# Fitting a minibinder to a DUF4760 protein

How do you cover a helical surface where oily and aromatic side chains sit among charged ones? Burying the first kind pays, but burying a charge without a partner costs. That is the problem a DUF4760 domain-containing protein from Gammaproteobacteria poses for this 63-residue minibinder, two helices joined by a loop.

Target: MEELSKSTVTLLGVVVGWLLGQGSELLRSHLKNRKLVGALNSELKDLQAHLETSMERCAKSINADDAPRATIWPHAITHPVYTQYYPEICLHITGDQRLSINSIYGHIATFNQRLSGEYDPQTIKRGLFLAYVDAKWAYELIGYHFRYNGKQKLADDEAKIREINTDFQRFADKI

Starting binder: SKKKILELLDLWFRSSYNYASSLSSSSSSSSSDAATVSFFAKTGDKAMEILEEEEKDEKDKKK

Predicted starting complex, target first:
């Protein structure tokens, strides 16, 4: 009787300890995932500001009478959270959110590649125009991502696409 | 020719977006790899090449 009662208390203690450990781990994992997604969202907000500045520098460089100057050359845009943590983050978001994020960062990476391209005086403004287009799409995709929590496809919004494409017309006589 | 540039830029965006869609079906895919950047860049470069060839052809037809 007494030994069975002690055995029962011991088994209950082991089960309770195991359940508390499992609950603690689930909570820790949930908080970590929220933290990583939050970090990516903070990066996207910072990138939106950087992209706006980069677009301004591209536009100034395209519109200048002389060859583009180093002082207004756009800067490459780094994205350390995406680079380091996206393989983990992508496991915890939807396919539509992955599509939205991949479209954004694809354009940013391409923008960066165009900035480091080799250009001569005849091709440099066209290169900057193409960089501007990549930056503009990334900028607008970030805004759309936040408006719809990454669950709406910008490609399905024909009116918005026409609005964005109209912006590119302002460079038509420079390229 | 200005209407044509907008049509080509629209096709560029949609081609890049469709490529990104194929990546998003895999939970391990990243859009910053070299293949993705090459696709996005080539699509834009090709659109501009087509526009330049058509503008040249229009000039050749005008007297």
């Amino acid at each position: 009787m007494e030994e069975l009662s002690k055995s029962t208390v011991t088994l209950l203690g082991v089960v309770v300890g195991w359940l508390l450990g499992q609950g603690s781990e689930l909570l820790r994992s949930h908080l970590k995932n929220r933290k990583l997604v939050g970090a990516l969202n903070s990066e996207l907000k910072d990138l939106q500001a950087h992209l706006e500045t980069s677009m301004e520098r591209c536009a100034k460089s395209i519109n200048a009478d002389d060859a583009p100057r180093a002082t207004i050359w756009p800067h490459a845009i780094t994205h350390p959270v995406y680079t380091q943590y996206y393989p983990e983050i992508c496991l915890h978001i939807t396919g539509d959110q992955r599509l939205s994020i991949n479209s954004i960062y694809g354009h940013i990476a391409t923008f960066n590649q165009r900035l480091s391209g080799e250009y001569d005086p005849q091709t440099i403004k066209r290169g900057l125009f193409l960089a501007y287009v990549d930056a503009k799409w990334a900028y607008e995709l970030i805004g759309y991502h936040f408006r719809y929590n990454g669950k709406q496809k910008l490609a399905d919004d024909e009116a918005k696409i026409r609005e964005i494409n109209t912006d590119f017309q302002r460079f038509a006589d420079k390229i | 020719s200005k209407k044509k540039i907008l049509e080509l830029l629209d096709l560029w965006f949609r081609s890049s977006y469709n490529y990104a869609s194929s990546l998003s079906s895999s939970s391990s895919s990243s859009s910053s790899d070299a293949a993705t950047v090459s696709f996005f860049a080539k699509t834009g470069d090709k659109a501009m090449e087509i526009l330049e060839e058509e503008e040249k052809d229009e000039k050749d037809k005008k007297k």

Every structure and outcome here is predicted by a model, and nothing is measured. Each step mutates the baseline, the best design so far. Mutated residues belong to the binder, and their contact partners to the target.

## Step 1: Phe13 to Glu, Ala41 to Ile

Phe13, on helix 1, sits among Trp137, Leu154, Ala155 and Ile161. Ala41, on helix 2, hydrogen-bonds to Arg114 through its backbone. Would these mutations improve the binder?

Result: Probably not; it looks worse. No reliable pose emerges, plausibly because a charge enters an oily pocket.

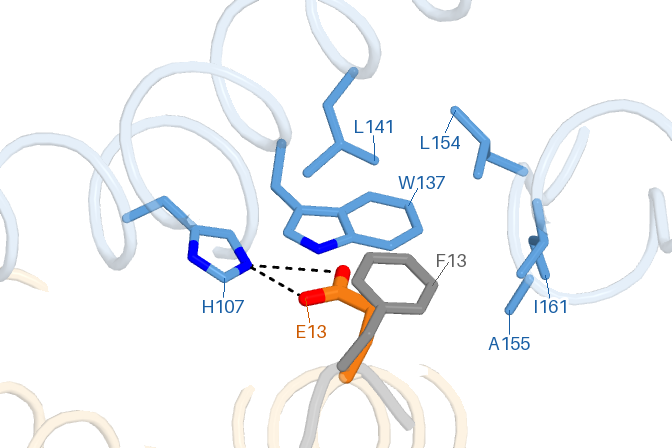
Phe13 to Glu near target Trp137 and Ile161, with the old side chain gray, the new orange and target residues blue. Each close-up shows one of several predicted models, with close polar atoms joined by dashes; the text counts only contacts that most of the models share.

## Step 2: Asp10 to Ser, Trp12 to Tyr

On helix 1, Asp10 grazes Ile161 and Asn165, while Trp12 rests on Leu130, Val133 and Asp134. How does the variant compare?

Result: It is predicted to bind far more tightly and becomes the baseline. Ser10 remains peripheral, but Tyr12 hydrogen-bonds to Arg114 and Asp134 while still covering Val133. Its hydroxyl likely suits that charged pair, though shedding Asp10's charge may also help.

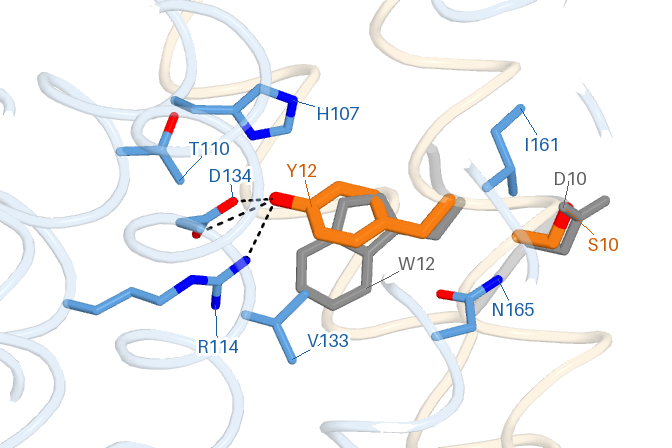
Trp12 to Tyr and Asp10 to Ser, with target Arg114, Asp134 and Asn165.

## Step 3: Tyr17 to Glu, Asp57 to Glu

Tyr17 lies against Leu99, Ser103, Lys153 and Ala155. Asp57, on helix 2, has no lasting partner. Keep or drop?

Result: Either way; predicted binding hardly shifts, and the baseline stays. Glu17 hydrogen-bonds to Ser103 and His107, perhaps offsetting lost ring packing. Glu57 remains unengaged.

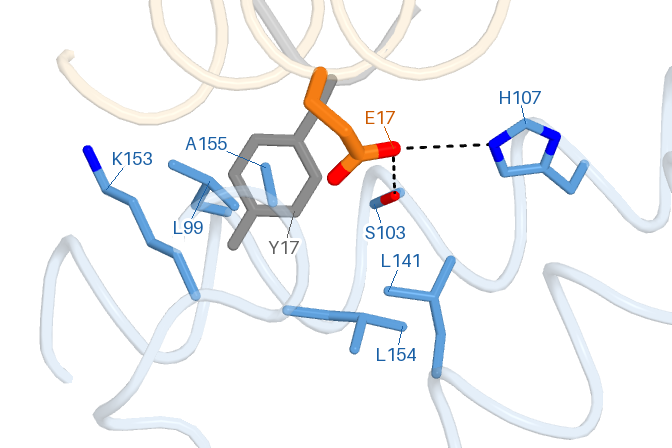
Tyr17 to Glu, with target Leu99, Ser103 and His107.

## Step 4: Ser10 to Thr, Phe13 to Lys

Ser10 skims Ile161 and Asn165. Phe13 fills its pocket, which in this baseline includes Leu141. Is the effect on affinity positive, negative or null?

Result: Strongly negative in the prediction, with no trustworthy pose. The pocket probably dislikes either sign of charge.

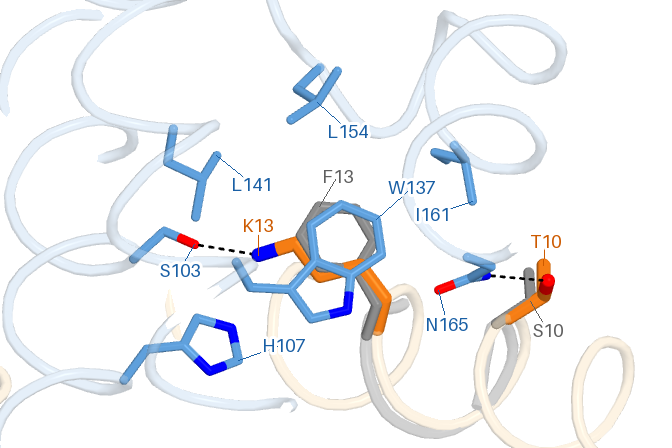
Phe13 to Lys and Ser10 to Thr, with target Trp137, Ile161 and Asn165.

## Step 5: Phe13 to Tyr, Glu52 to Phe

Phe13 occupies the Trp137 pocket, and Glu52, on helix 2, forms a salt bridge with Arg126. Do these mutations strengthen binding?

Result: No, predicted binding gets much weaker. Tyr13 loses Leu141 and Leu154, while Phe52 touches Arg126 without balancing its charge. Either change could be responsible.

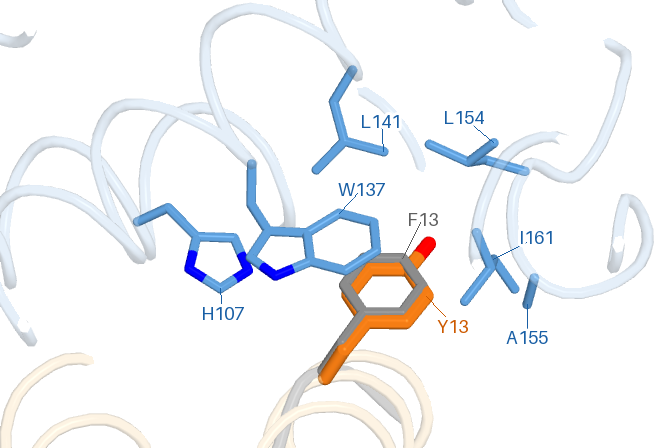
Phe13 to Tyr, with target Trp137, Leu141 and Leu154.

## Step 6: Ala20 to His, Ser24 to Arg, Asp45 to Ala, Met48 to Lys

On helix 1, Ala20 meets Asn102 and Ser103, and Ser24 meets Arg98 and Leu99. On helix 2, Asp45 pairs with Arg114, and Met48 covers Arg126, Phe129 and Leu130. Would this set help?

Result: Probably not; it looks far worse. The pose changes, with His20 reaching Gly106 and Thr110 and the other mutated residues disengaging. Adding positive charge near target arginines is a plausible cause.

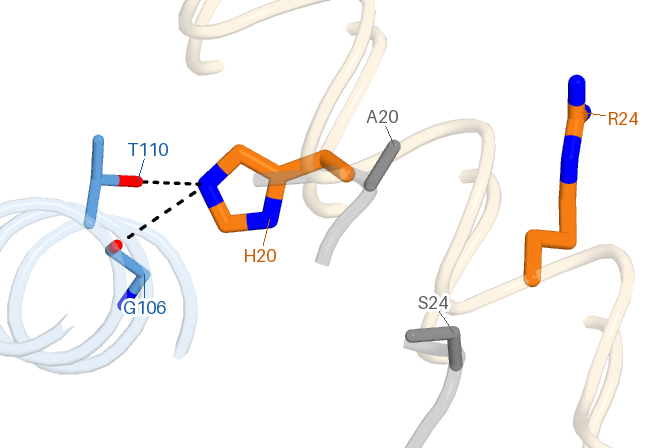
Ala20 to His and Ser24 to Arg, with target Gly106 and Thr110 and the old binder overlaid on the new pose.

## Step 7: Tyr17 to Ile, Glu52 to Ala

Tyr17 spans Leu99, Ser103, Lys153 and Ala155, while Glu52 pairs with Arg126. How does this variant bind?

Result: Much more weakly than the baseline, the model predicts. Ile17 retains only Ala155, and the Arg126 bridge disappears. Unlike glutamate, isoleucine cannot replace lost packing with hydrogen bonds, which may matter.

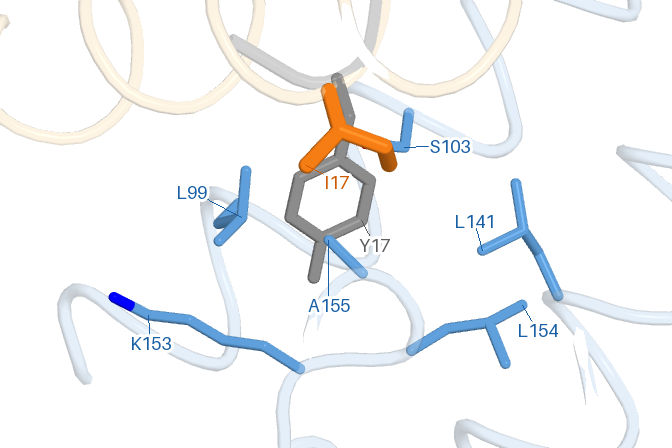
Tyr17 to Ile, with target Leu99, Ser103 and Ala155.

## Step 8: Phe13 to Met, Leu23 to Ala

Phe13 reaches Leu141 and Ile161 in its pocket. Leu23, further along helix 1, brushes Asn102. Keep or drop?

Result: Drop it; predicted binding suffers badly. Met13 misses Leu141 and Ile161, and Ala23 loses touch. The pocket seems to need shape as well as oiliness.

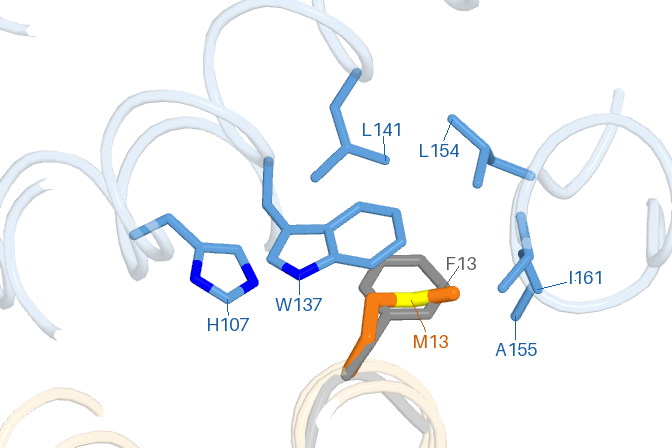
Phe13 to Met, with target Trp137, Leu141 and Ile161.

## Step 9: Phe13 to His, Arg14 to Leu

Beside the pocket-bound Phe13, Arg14 hydrogen-bonds to Ala155's backbone. Is the effect positive, negative or null?

Result: Negative, with a large predicted loss. His13 keeps only Trp137 and Leu141, and Leu14 touches Ala155 without the hydrogen bond. A smaller, polar ring probably fills the pocket poorly.

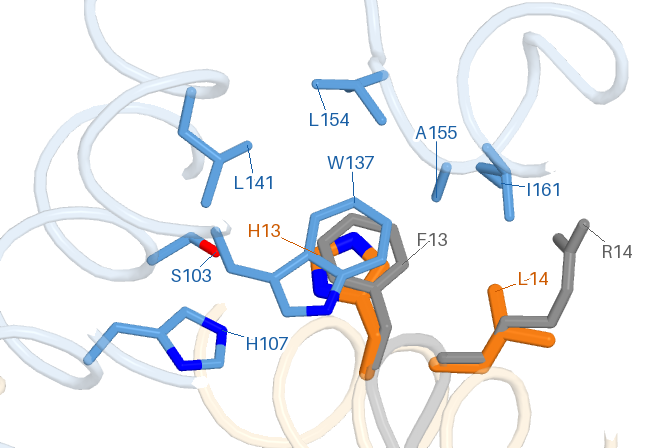
Phe13 to His and Arg14 to Leu, with target Trp137, Leu141 and Ala155.

## Step 10: Lys2 to Ser, Ser21 to Ala

On helix 1, Lys2 leans on Ala172 and Ser21 on Leu99. Does trimming them strengthen binding?

Result: No, modelled binding weakens sharply. The pose changes, Ser2 merely grazes Gln169, and Ala21 loses contact. Such small losses hardly explain the drop.

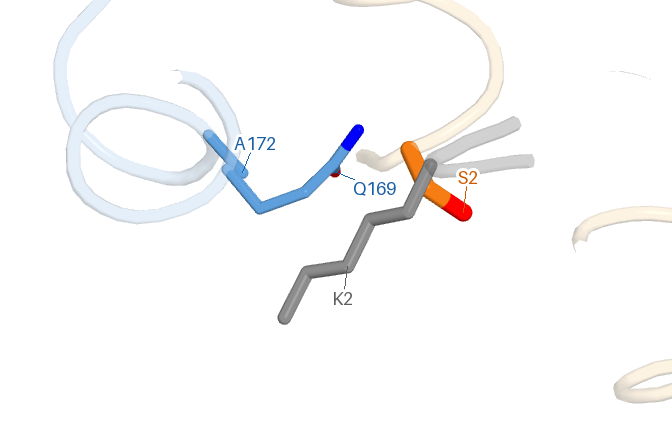
Lys2 to Ser, with target Gln169 and Ala172.

## Step 11: Ser21 to Ala, Phe40 to Gln

Ser21 touches Leu99, and Phe40, on helix 2, lies across Gly106, His107 and Thr110. Would this pair improve things?

Result: Probably not; it looks far worse. Ala21 keeps Leu99, and Gln40 hydrogen-bonds to His107 and, through its backbone, Arg114. Those bonds may not repay losing a flat ring, although Ala21, shared with step 10, is also suspect.

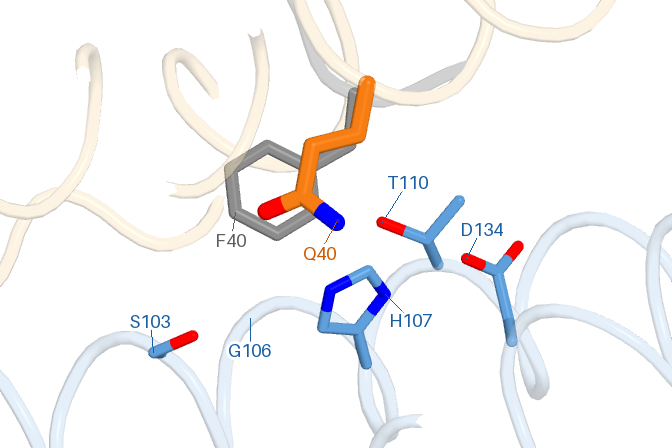
Phe40 to Gln, with target Gly106, His107 and Thr110.

## Step 12: Leu6 to Gln, Ser29 to Gly, Ser31 to Thr, Asp33 to Glu

Leu6, on helix 1, rests on Asn165 and Gln169. In the loop, Ser29 skims Tyr86 and Asn102, and Ser31 hydrogen-bonds to Tyr82, Asn102 and Gly106. Asp33, on helix 2, has no steady partner. How does the variant compare?

Result: It is predicted to bind more tightly, and all four mutations carry forward. Gln6 keeps the same polar neighbors, which may suit an amide better, and Glu33 reaches Ala109. Gly29 grazes Pro87 and Cys90, while Thr31 lets go, suggesting those loop bonds are dispensable.

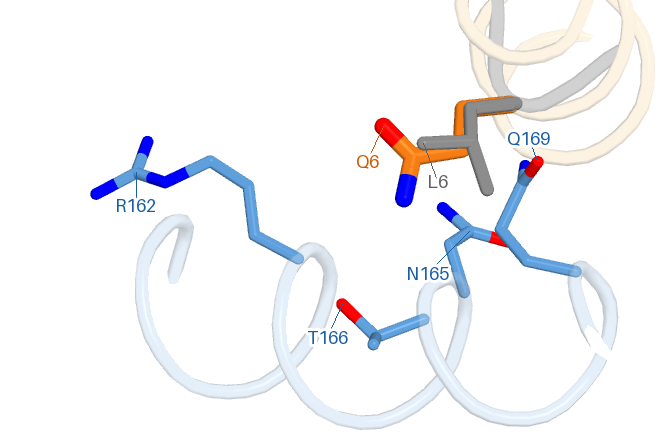
Leu6 to Gln, with target Asn165 and Gln169.

## Step 13: Ser16 to Pro, Ser25 to Gly, Glu33 to Phe, Gly44 to Ala

On helix 1, Ser16 brushes His107 and Ser25 is free. On helix 2, Glu33 touches Ala109, and Gly44 skims Arg114 and Leu130. Keep or drop?

Result: Drop it; predicted binding falls steeply. The pose changes, and none of the new residues holds contact. Proline and glycine may destabilize helix 1.

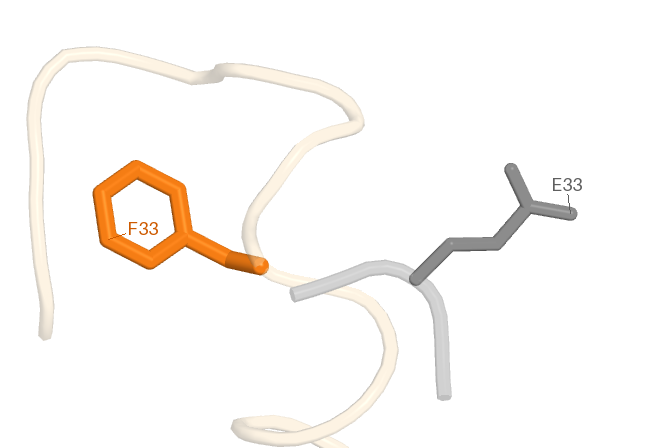
Glu33 to Phe, with the old binder overlaid on the new pose and no target residue near enough to draw.

## Step 14: Ile5 to Leu, Leu51 to Trp

Ile5, on helix 1, touches Ala172. Leu51, on helix 2, has no regular partner. Is the effect positive, negative or null?

Result: Positive in the prediction, making this the baseline. Leu5 meets both Phe129 and Ala172, and Trp51 reaches Ile175. Together they probably bury more nonpolar surface.

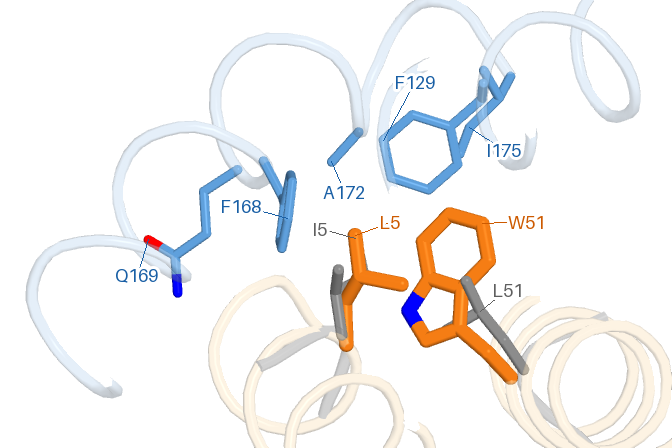
Ile5 to Leu and Leu51 to Trp, with target Phe129, Ala172 and Ile175.

## Step 15: Ala20 to Ile, Leu23 to Pro, Gly44 to Lys, Met48 to Ile

Ala20 meets Asn102 and Ser103, Leu23 brushes Asn102, Gly44 skims Arg114 and Leu130, and Met48 covers Arg126, Phe129 and Leu130. Does this set strengthen binding?

Result: No, much weaker binding is expected. Ile20 trades Ser103 for Leu99, Pro23 disengages, and Ile48 keeps its partners. Lys44 pairs with Asp134 but crowds the like-charged Arg114, which loses its bond to binder Tyr12. Repulsion and a helix-breaking proline are both plausible causes.

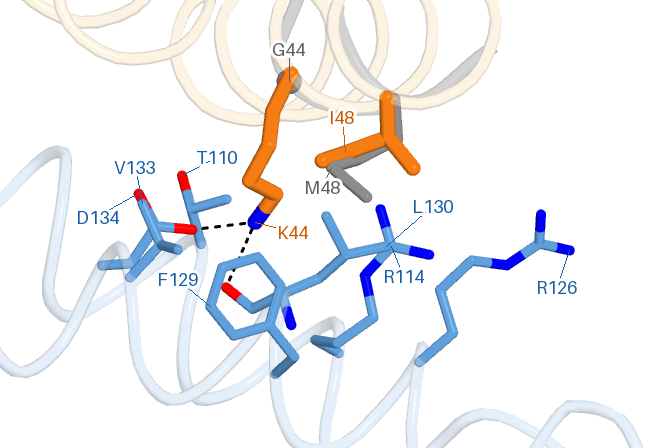
Gly44 to Lys and Met48 to Ile, with target Arg114, Leu130 and Asp134.

## Step 16: Leu5 to Pro, Tyr12 to Phe, Tyr17 to Ile, Glu33 to Tyr

Leu5 touches Phe129 and Ala172, Tyr12 links Arg114 and Asp134, Tyr17 stretches from Leu99 to Ala155, and Glu33 meets Ala109. Would these mutations help?

Result: Probably not; it looks far worse, with no dependable pose. The helical proline, the missing hydroxyl at 12 and the shorter side chain at 17 could each contribute.

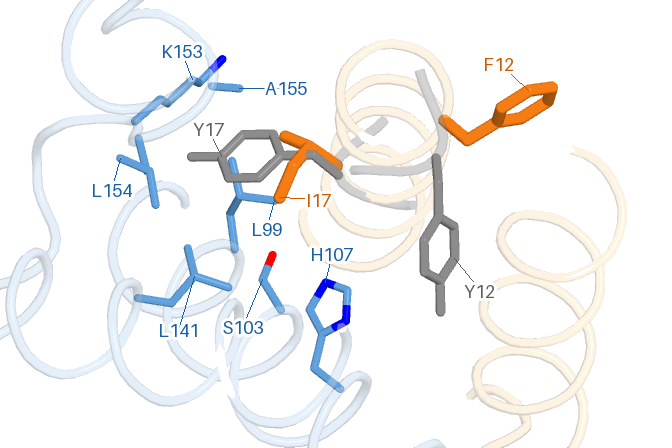
Tyr17 to Ile and Tyr12 to Phe, with target Leu99, Ser103 and Ala155.

## What this target wants

The best design combines steps 2, 12 and 14. It has a confidently modelled interface and is predicted to bind far better than the start.

Final binder: SKKKLQELLSLYFRSSYNYASSLSSSSSGSTSEAATVSFFAKTGDKAMEIWEEEEKDEKDKKK

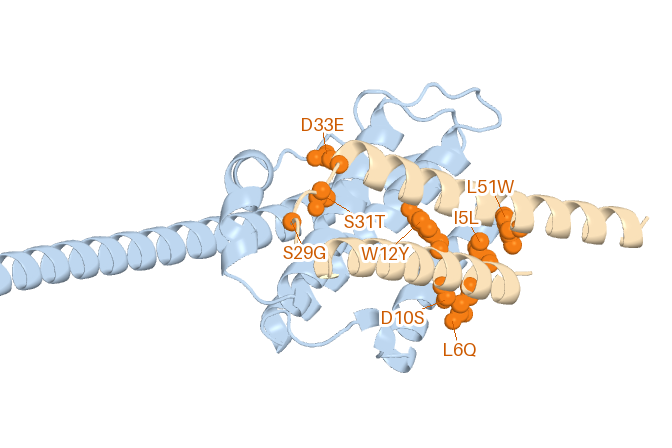
The final complex, with the target pale blue, the binder pale orange and side chains that differ from the start as orange spheres.

Mutations always come in groups here, so individual preferences are inferences. On helix 1, the predictions favor Phe13 in the target's Trp137 pocket, where every variant with a replacement fares worse, and Tyr12 between target Arg114 and Asp134. They also favor leucines at 5 and 9 against target Phe129, polar residues at 6 and 10, and tyrosine or possibly glutamate at 17.

On helix 2, they favor Phe40 over target Gly106, nonpolar Met48 and Trp51, and acidic residues at 45 and 52 facing target Arg114 and Arg126. They disfavor charge in the Trp137 pocket, positive residues beside the target's arginines, bulk at binder positions 20 and 44, and proline in helix 1.